Shaping a minibinder against a GCN5-related N-acetyltransferase

The target is a GCN5-related N-acetyltransferase from Alteromonadales, possibly a single domain of the protein, and the binder has 63 residues. Every structure and binding effect described here is computed, and none is measured.

Target sequence: MLTNKWGSAPDLKWWRFDALDVHQLYAVLRLREQVFMLEQNSLYEELDNLDQQSEHLLATADGELMGYLRLLAPAVGPVKLGRIVLAKAARGTGLGPTLIREGLARAASQYPSRPVKISAQLALKDYYGQFGFVGTSEPYDDGGVLHLDMVKAAE

Starting binder: MSEEKKKFLKLMKEMFKYFRKMGPETFDEFHKWLAEEKGLEAEDLSYKELKKYFKEFKELKAQ

Computed backbone of the complex, before any changes:
């Protein structure tokens, strides 16, 4: 991060689904599938038909997708953050926390008074706890990986 | 939503189902094959091109 001889910090931008071109959409879906299928061994279908109504945070550097987060605001209930993934090259650089903070900031700005919910891997409970999420369910199996629901209260 | 994006999402579902069925390494093999044999990056392909090369790749794996 300091005194870098390498590429610039990722640029973070929000996209509505309609504004994504197919090349960006391919990059997003490839990264999500690669992380969930190849690295986390999820057995369930990752494409849930909710991308069309979601907001998409893309972190790019030098034309490459480095990180991603999806925000979904259903008609009722909490705003959901999910599909939080990093390219291998972006891990350990602080981008993960940056994506989460940006997602929470967007939720607070666009959907004030609504709590924010995630389905977190159980192993990452304490990690998400650092951002103010609190567990609200028992662990459950999602695609062969234990998860739990966590909620950050609205102010 | 546009018919083009609907067709694209349907293709992506077919591709991901196929790769999960064939084994996780097959996903990376497809992208490597595109780069090495066709000189292409999948993210640069149109819907028609992606569909074409996915079909070609499946035929190769079936041999």
């Amino acid at each position: 991060m300091l005194t870098n001889k390498w590429g610039s910090a990722p640029d973070l931008k929000w996209w509505r689904f309609d504004a994504l071109d197919v090349h960006q959409l391919y990059a997003v879906l490839r990264l999500r599938e690669q992380v969930f299928m190849l690295e986390q061994n999820s057995l369930y279908e990752e494409l849930d038909n909710l991308d069309q109504q979601s907001e998409h945070l893309l972190a790019t550097a030098d034309g490459e997708l480095m990180g991603y987060l999806r925000l979904l605001a259903p008609a009722v209930g909490p705003v959901k953050l999910g599909r939080i993934v990093l390219a291998k090259a972006a891990r350990g650089t602080g981008l993960g926390p940056t994506l989460i903070r940006e997602g929470l900031a967007r939720a607070a700005s666009q959907y004030p008074s609504r709590p924010v919910k995630i389905s977190a891997q159980l192993a990452l409970k304490d990690y998400y706890g650092q951002f103010g999420f609190v567990g609200t369910s028992e662990p459950y199996d999602d695609g062969g990986v234990l998860h739990l629901d966590m909620v950050k209260a609205a102010e | 939503m546009s018919e083009e994006k609907k067709k694209f999402l349907k293709l992506m579902k077919e591709m991901f189902k196929y790769f999960r069925k064939m084994g996780p390494e097959t996903f990376d093999e497809f992208h490597k094959w595109l780069a090495e044999e066709k000189g292409l990056e999948a993210e640069d392909l149109s819907y028609k091109e992606l569909k074409k090369y996915f079909k070609e790749f499946k035929e190769l794996k079936a041999q």

The starting design rests against a mostly helical patch of the target. The binder's first helix lays F8, L9, M12 and F16 along a surface that includes target V22, L25, Y26 and L29, while its K13 and R20 form salt bridges with target E45 and E33. From the second helix, binder F27 lies beside target M37 and L38. Binder H31, A42, E43 and L50 gather around target Y26.

Each variant is built from the best design so far, called the reference, and compared with it. Substitutions always refer to the binder. The starting design is the first reference.

Is H31F+E43Q a stronger or weaker binder than the reference? Prediction: Much weaker. In the reference, binder H31 hydrogen-bonds to target Y26, and the loop residue E43 forms a salt bridge with target R30. Phenylalanine cannot make that hydrogen bond, and glutamine lacks the charge. Either loss could matter, but the variant has no reliable bound structure to inspect.

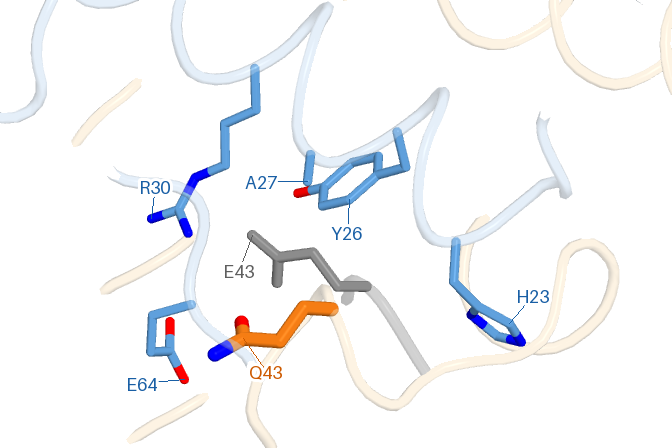
E43Q near target H23, Y26, A27 and R30, with the old side chain in gray, the new one in orange and target residues in blue. Dashes in these pictures mark polar contacts in a single prediction; the text counts only contacts that most of the models share.

Does F8L+D44N bind the target more tightly than the reference? Prediction: Yes, it binds more tightly. Leucine at binder position 8 meets the same target residues as phenylalanine, V22, L25 and Y26, so an aromatic ring seems unnecessary there. Loop position 44 only grazes target H23, before and after losing its charge. Binder F19 also gains contact with target M37. These small differences do not show which substitution helps. Both carry forward into the new reference.

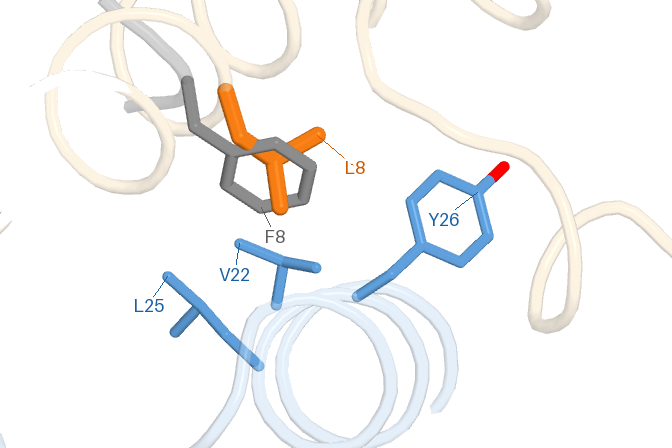
F8L beside target V22, L25 and Y26.

Would R20K+H31L bind less well than the reference? Prediction: Yes, far less well, and no dependable placement emerges. Binder R20 pairs with target E33, leans on M37 and hydrogen-bonds to the target backbone at S42 and Y44. Lysine keeps the charge but lacks the broad guanidinium group that can serve several partners at once. Leucine, meanwhile, cannot replace the hydrogen bonds from binder H31 to target Y26 and R30.

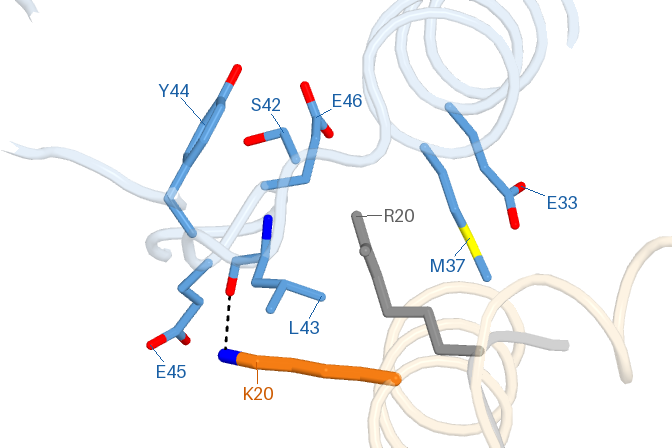
R20K near target E33, M37, S42 and Y44.

Is R20L+F27Y stronger or weaker than the reference? Prediction: Much weaker. Leucine has neither the charge nor the hydrogen-bond donors of binder R20. Binder F27 nestles among target R30, E33, Q34, M37 and L38, where an added hydroxyl would need room and a partner. The variant's position is too uncertain to tell these possible costs apart.

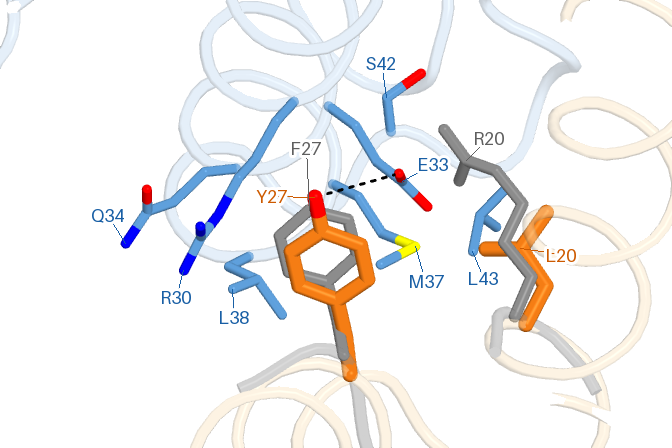
F27Y and R20L with target R30, E33, M37, L38 and S42.

Does K5L+F16M bind more tightly than the reference? Prediction: Yes, more tightly. Binder K5 hydrogen-bonds to the target backbone at F17, D18 and L20. Leucine gives up those bonds but fits against the same residues, along with target D21, V22 and L25, which suggests that nonpolar packing suits this corner.

Further along the first helix, F16 touches target L29, E33 and L47, whereas the flexible methionine meets E33 and M37. Binder L9 and M12 pick up target L29 and L47 respectively, while M1, F19 and F27 each shed some contact. The gain belongs to the pair, and the reference now carries F8L+D44N+K5L+F16M.

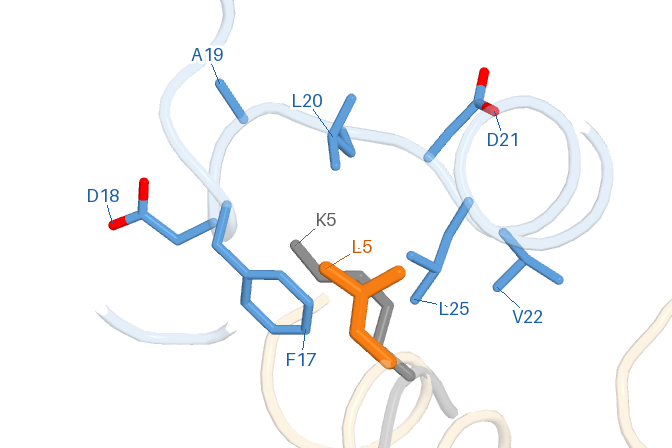
K5L among target F17, D18, L20, D21, V22 and L25.

Would F19K+P24Y bind less well than the reference? Prediction: Yes, far less well. Binder F19 has no steady target contact, but lysine there forms a salt bridge with target E33, and binder R20 loses its own. The new bridge may simply displace a more useful one. Tyrosine at 24 touches target M37 as proline does, while binder L9 and M12 lose target L29 and L47.

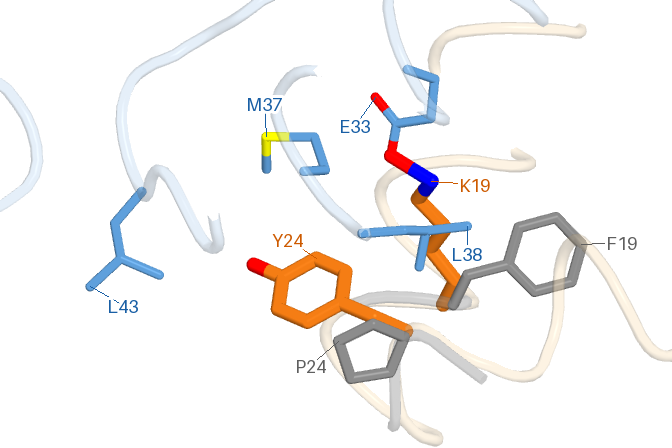
P24Y and F19K near target E33, M37 and L38.

Is L8W+L9E stronger or weaker than the reference? Prediction: Much weaker, with no trustworthy bound arrangement. Binder L8 sits against target V22, L25 and Y26, and L9 against target F17, L25, L29 and Q52. Tryptophan may crowd the first site, while glutamate would bring a charge into the largely nonpolar second one.

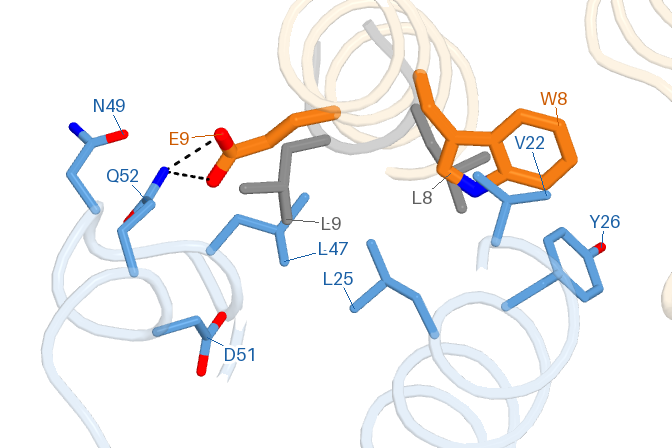
L9E and L8W near target V22, L25, Y26, D51 and Q52.

Does L5V+R20E bind more tightly than the reference? Prediction: No, binding is far weaker, and the model cannot place the binder with confidence. Valine has less reach than leucine toward target F17 and L25, and is less comfortable in a helix. Glutamate at 20 would face the like charge of target E33, so repulsion is a plausible contributor.

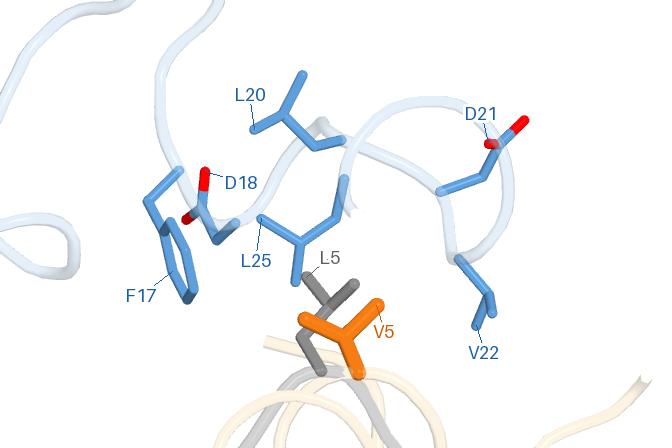
L5V beside target F17, L20, V22 and L25.

Would K13E+M16F bind less well than the reference? Prediction: Yes, less well. Binder K13 forms a salt bridge with target E45 and a hydrogen bond with N49. Glutamate loses both, keeping only the contact with target L47. Phenylalanine at 16 returns to target L29 and L47 and leaves M37, while binder L9 and M12 give up their contacts with those leucines. Either substitution could contribute.

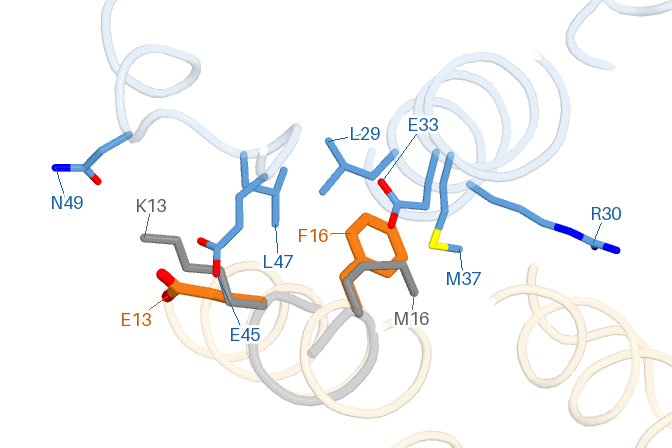
M16F and K13E with target L29, E33, M37, E45, L47 and N49.

Is L5K+K13E stronger or weaker than the reference? Prediction: Weaker. Lysine at 5 recovers its backbone hydrogen bonds but loses the broader fit of leucine, including target V22. Glutamate at 13 again forfeits the links to target E45 and N49, and new contacts from binder P24 and D28 to target L38 do not compensate. Since this variant and the previous one share K13E, the charge reversal is a likely cost, though it is never tested alone.

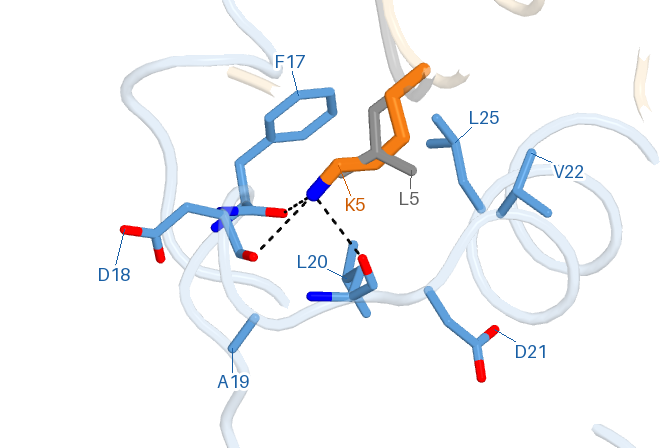
L5K beside target F17, D18, L20 and V22.

Does M12W+M16K bind more tightly than the reference? Prediction: No, it binds far more weakly. Tryptophan keeps the contacts of binder M12 with target Y26, L29 and L47 and extends to R30 and E33. Lysine at 16 leaves target M37 and forms salt bridges with E33 and E46. Yet binder K13 loses target L47 and N49, and binder F27 loses M37. The added bulk or charge may be pushing neighbors out of place.

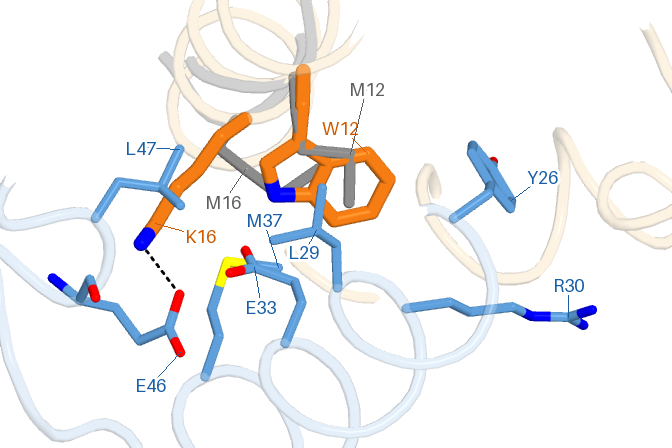
M12W and M16K with target Y26, L29, E33, E46 and L47.

Would N44A+L50H bind less well than the reference? Prediction: Yes, much less well, with no clear docking position. Binder N44 only brushes target H23, although it may help shape its own loop. Binder L50 reaches from the third helix to target Y26, and the more polar histidine could be a poorer partner for that ring.

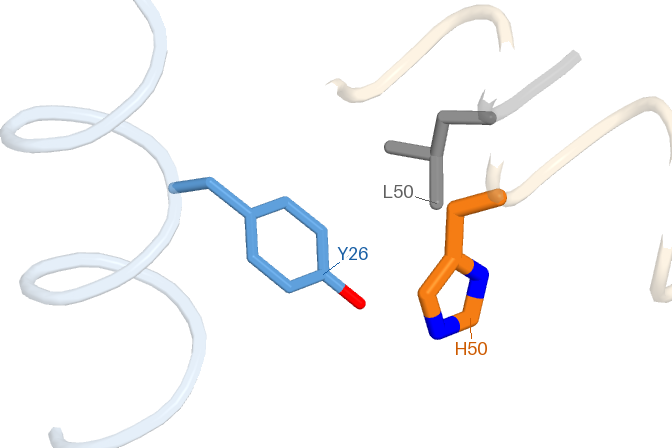
L50H beside target Y26, with the variant laid onto the reference's pose.

Is F27I+L50Y stronger or weaker than the reference? Prediction: Much weaker. Isoleucine lacks the flat ring that binder F27 spreads across target R30, E33, M37 and L38. Tyrosine at 50 may be too large for the place leucine holds beside target Y26. Both explanations are tentative because the bound structure is uncertain.

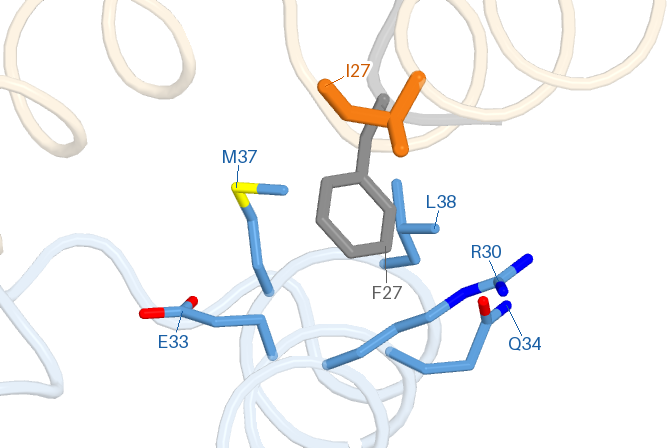
F27I near target R30, E33, M37 and L38, with the variant laid onto the reference's pose.

Does M1L+Y47I bind more tightly than the reference? Prediction: No, binding is essentially unchanged. Neither methionine nor leucine at the binder's tip holds a steady target contact. In the third helix, isoleucine at 47 settles against target V22, which tyrosine only skims, but binder E4 loses V22 and binder F27 loses target E33. These shifts may offset one another, and the reference stays as it is.

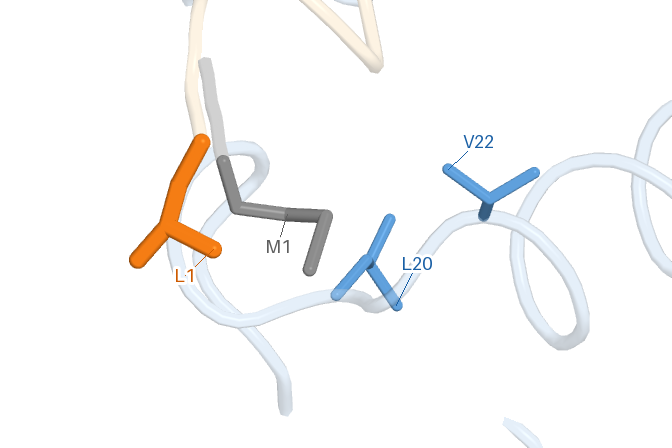
M1L near target L20 and V22.

Would E43Y+N44H bind less well than the reference? Prediction: Yes, far less well. Tyrosine at 43 keeps the backbone hydrogen bond to target H23 and the contacts with Y26, A27 and R30, but the salt bridge to R30 becomes a hydrogen bond. Histidine at 44 remains peripheral. The lost charge pairing is the visible difference, and it would fit the earlier variant containing E43Q, though neither isolates it.

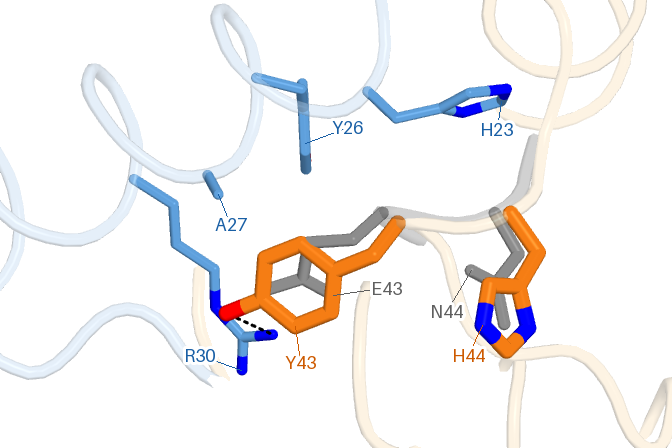
E43Y and N44H with target H23, Y26, A27 and R30.

Is D28F+L45R stronger or weaker than the reference? Prediction: Much weaker, and no convincing complex is found. Binder D28 lies at the fringe of target Q34 and L38, and binder L45 at the fringe of target V22 and H23. Such slight contacts do not explain the result; an effect on the binder's own fold is one possibility.

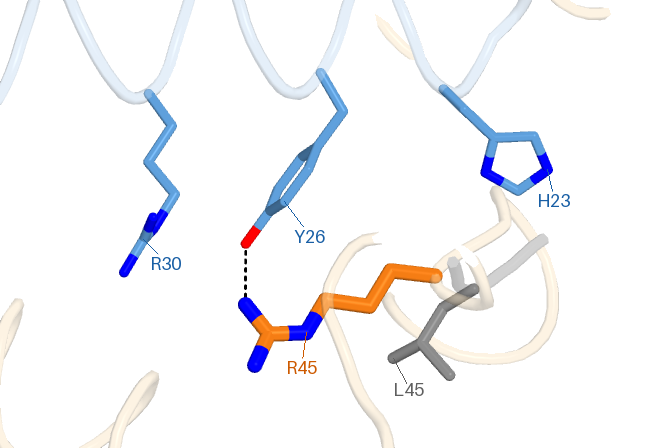
L45R near target H23, Y26 and R30.

Does L5W+L9H bind more tightly than the reference? Prediction: No, binding is far weaker. Despite its size, tryptophan at 5 keeps only target F17 and L25 from leucine's contacts. Histidine at 9 loses target F17 and L25 and merely grazes L29, Q52 and their neighbors. Binder M12 also loses target L47. The leucines appear to match this surface better than these rings do.

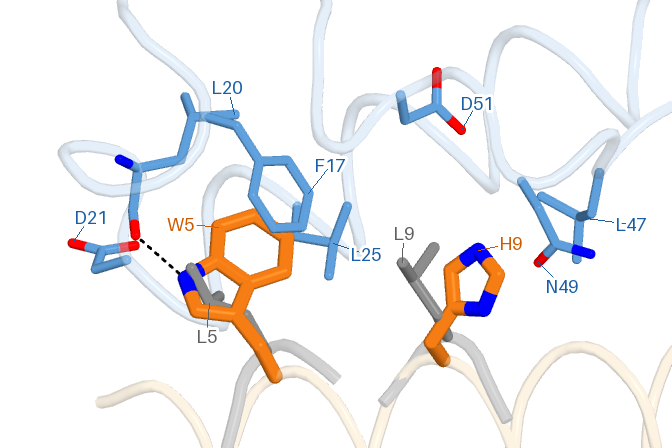
L5W and L9H with target F17, L20, L25, N49 and D51.

Would L8M+L9F bind less well than the reference? Prediction: Yes, less well. Methionine at 8 retains target V22 and L25 but loses Y26. Phenylalanine at 9 keeps leucine's partners and adds target D51, while binder M12 and M16 lose target L47 and M37 respectively. The decline is milder than with glutamate or histidine at 9, consistent with a preference for nonpolar side chains, although the accompanying substitutions differ.

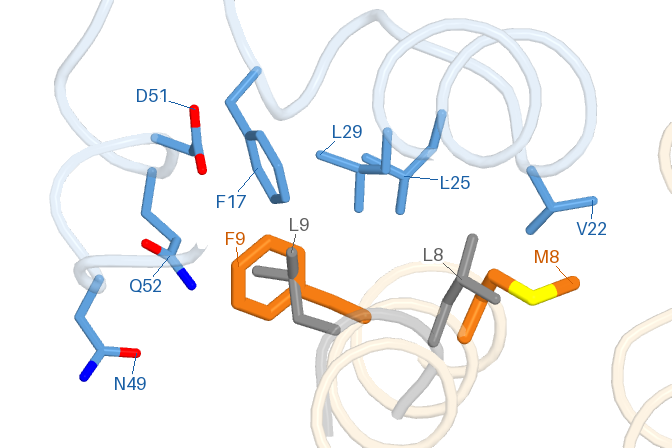
L9F and L8M with target F17, V22, L25, L29, D51 and Q52.

The best design overall is therefore K5L+F8L+F16M+D44N. It is predicted to bind far better than the starting design, and its interface is modelled with confidence.

Final binder: MSEELKKLLKLMKEMMKYFRKMGPETFDEFHKWLAEEKGLEAENLSYKELKKYFKEFKELKAQ

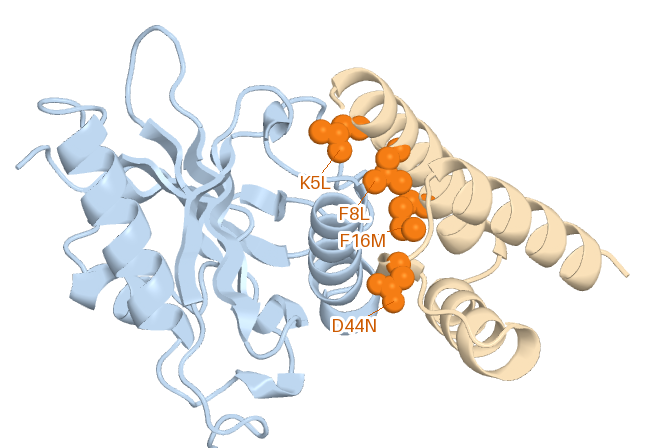
The whole final complex, with the target in pale blue, the binder in pale orange and side chains that differ from the start as orange spheres.

For this target, the predictions favor a first helix with medium-sized nonpolar side chains: leucine at binder positions 5, 8 and 9, facing the target's F17, V22 and L25 patch, and methionine at 12 and 16, spanning target Y26, L29, M37 and L47. They also favor keeping binder F27 against target M37 and L38, and binder H31 and L50 against target Y26. The preferred charges are binder K13 for target E45, binder R20 for target E33 and the nearby backbone, and binder E43 for target R30.

The predictions argue against tryptophan at binder positions 5, 8 or 12, polar residues at 9, acids at 13 or 20, and extra lysines at 16 or 19. Positions 1 and 47 look more tolerant, but light contact alone does not make a position safe to change. Because every variant pairs substitutions, these preferences for individual positions remain inferences.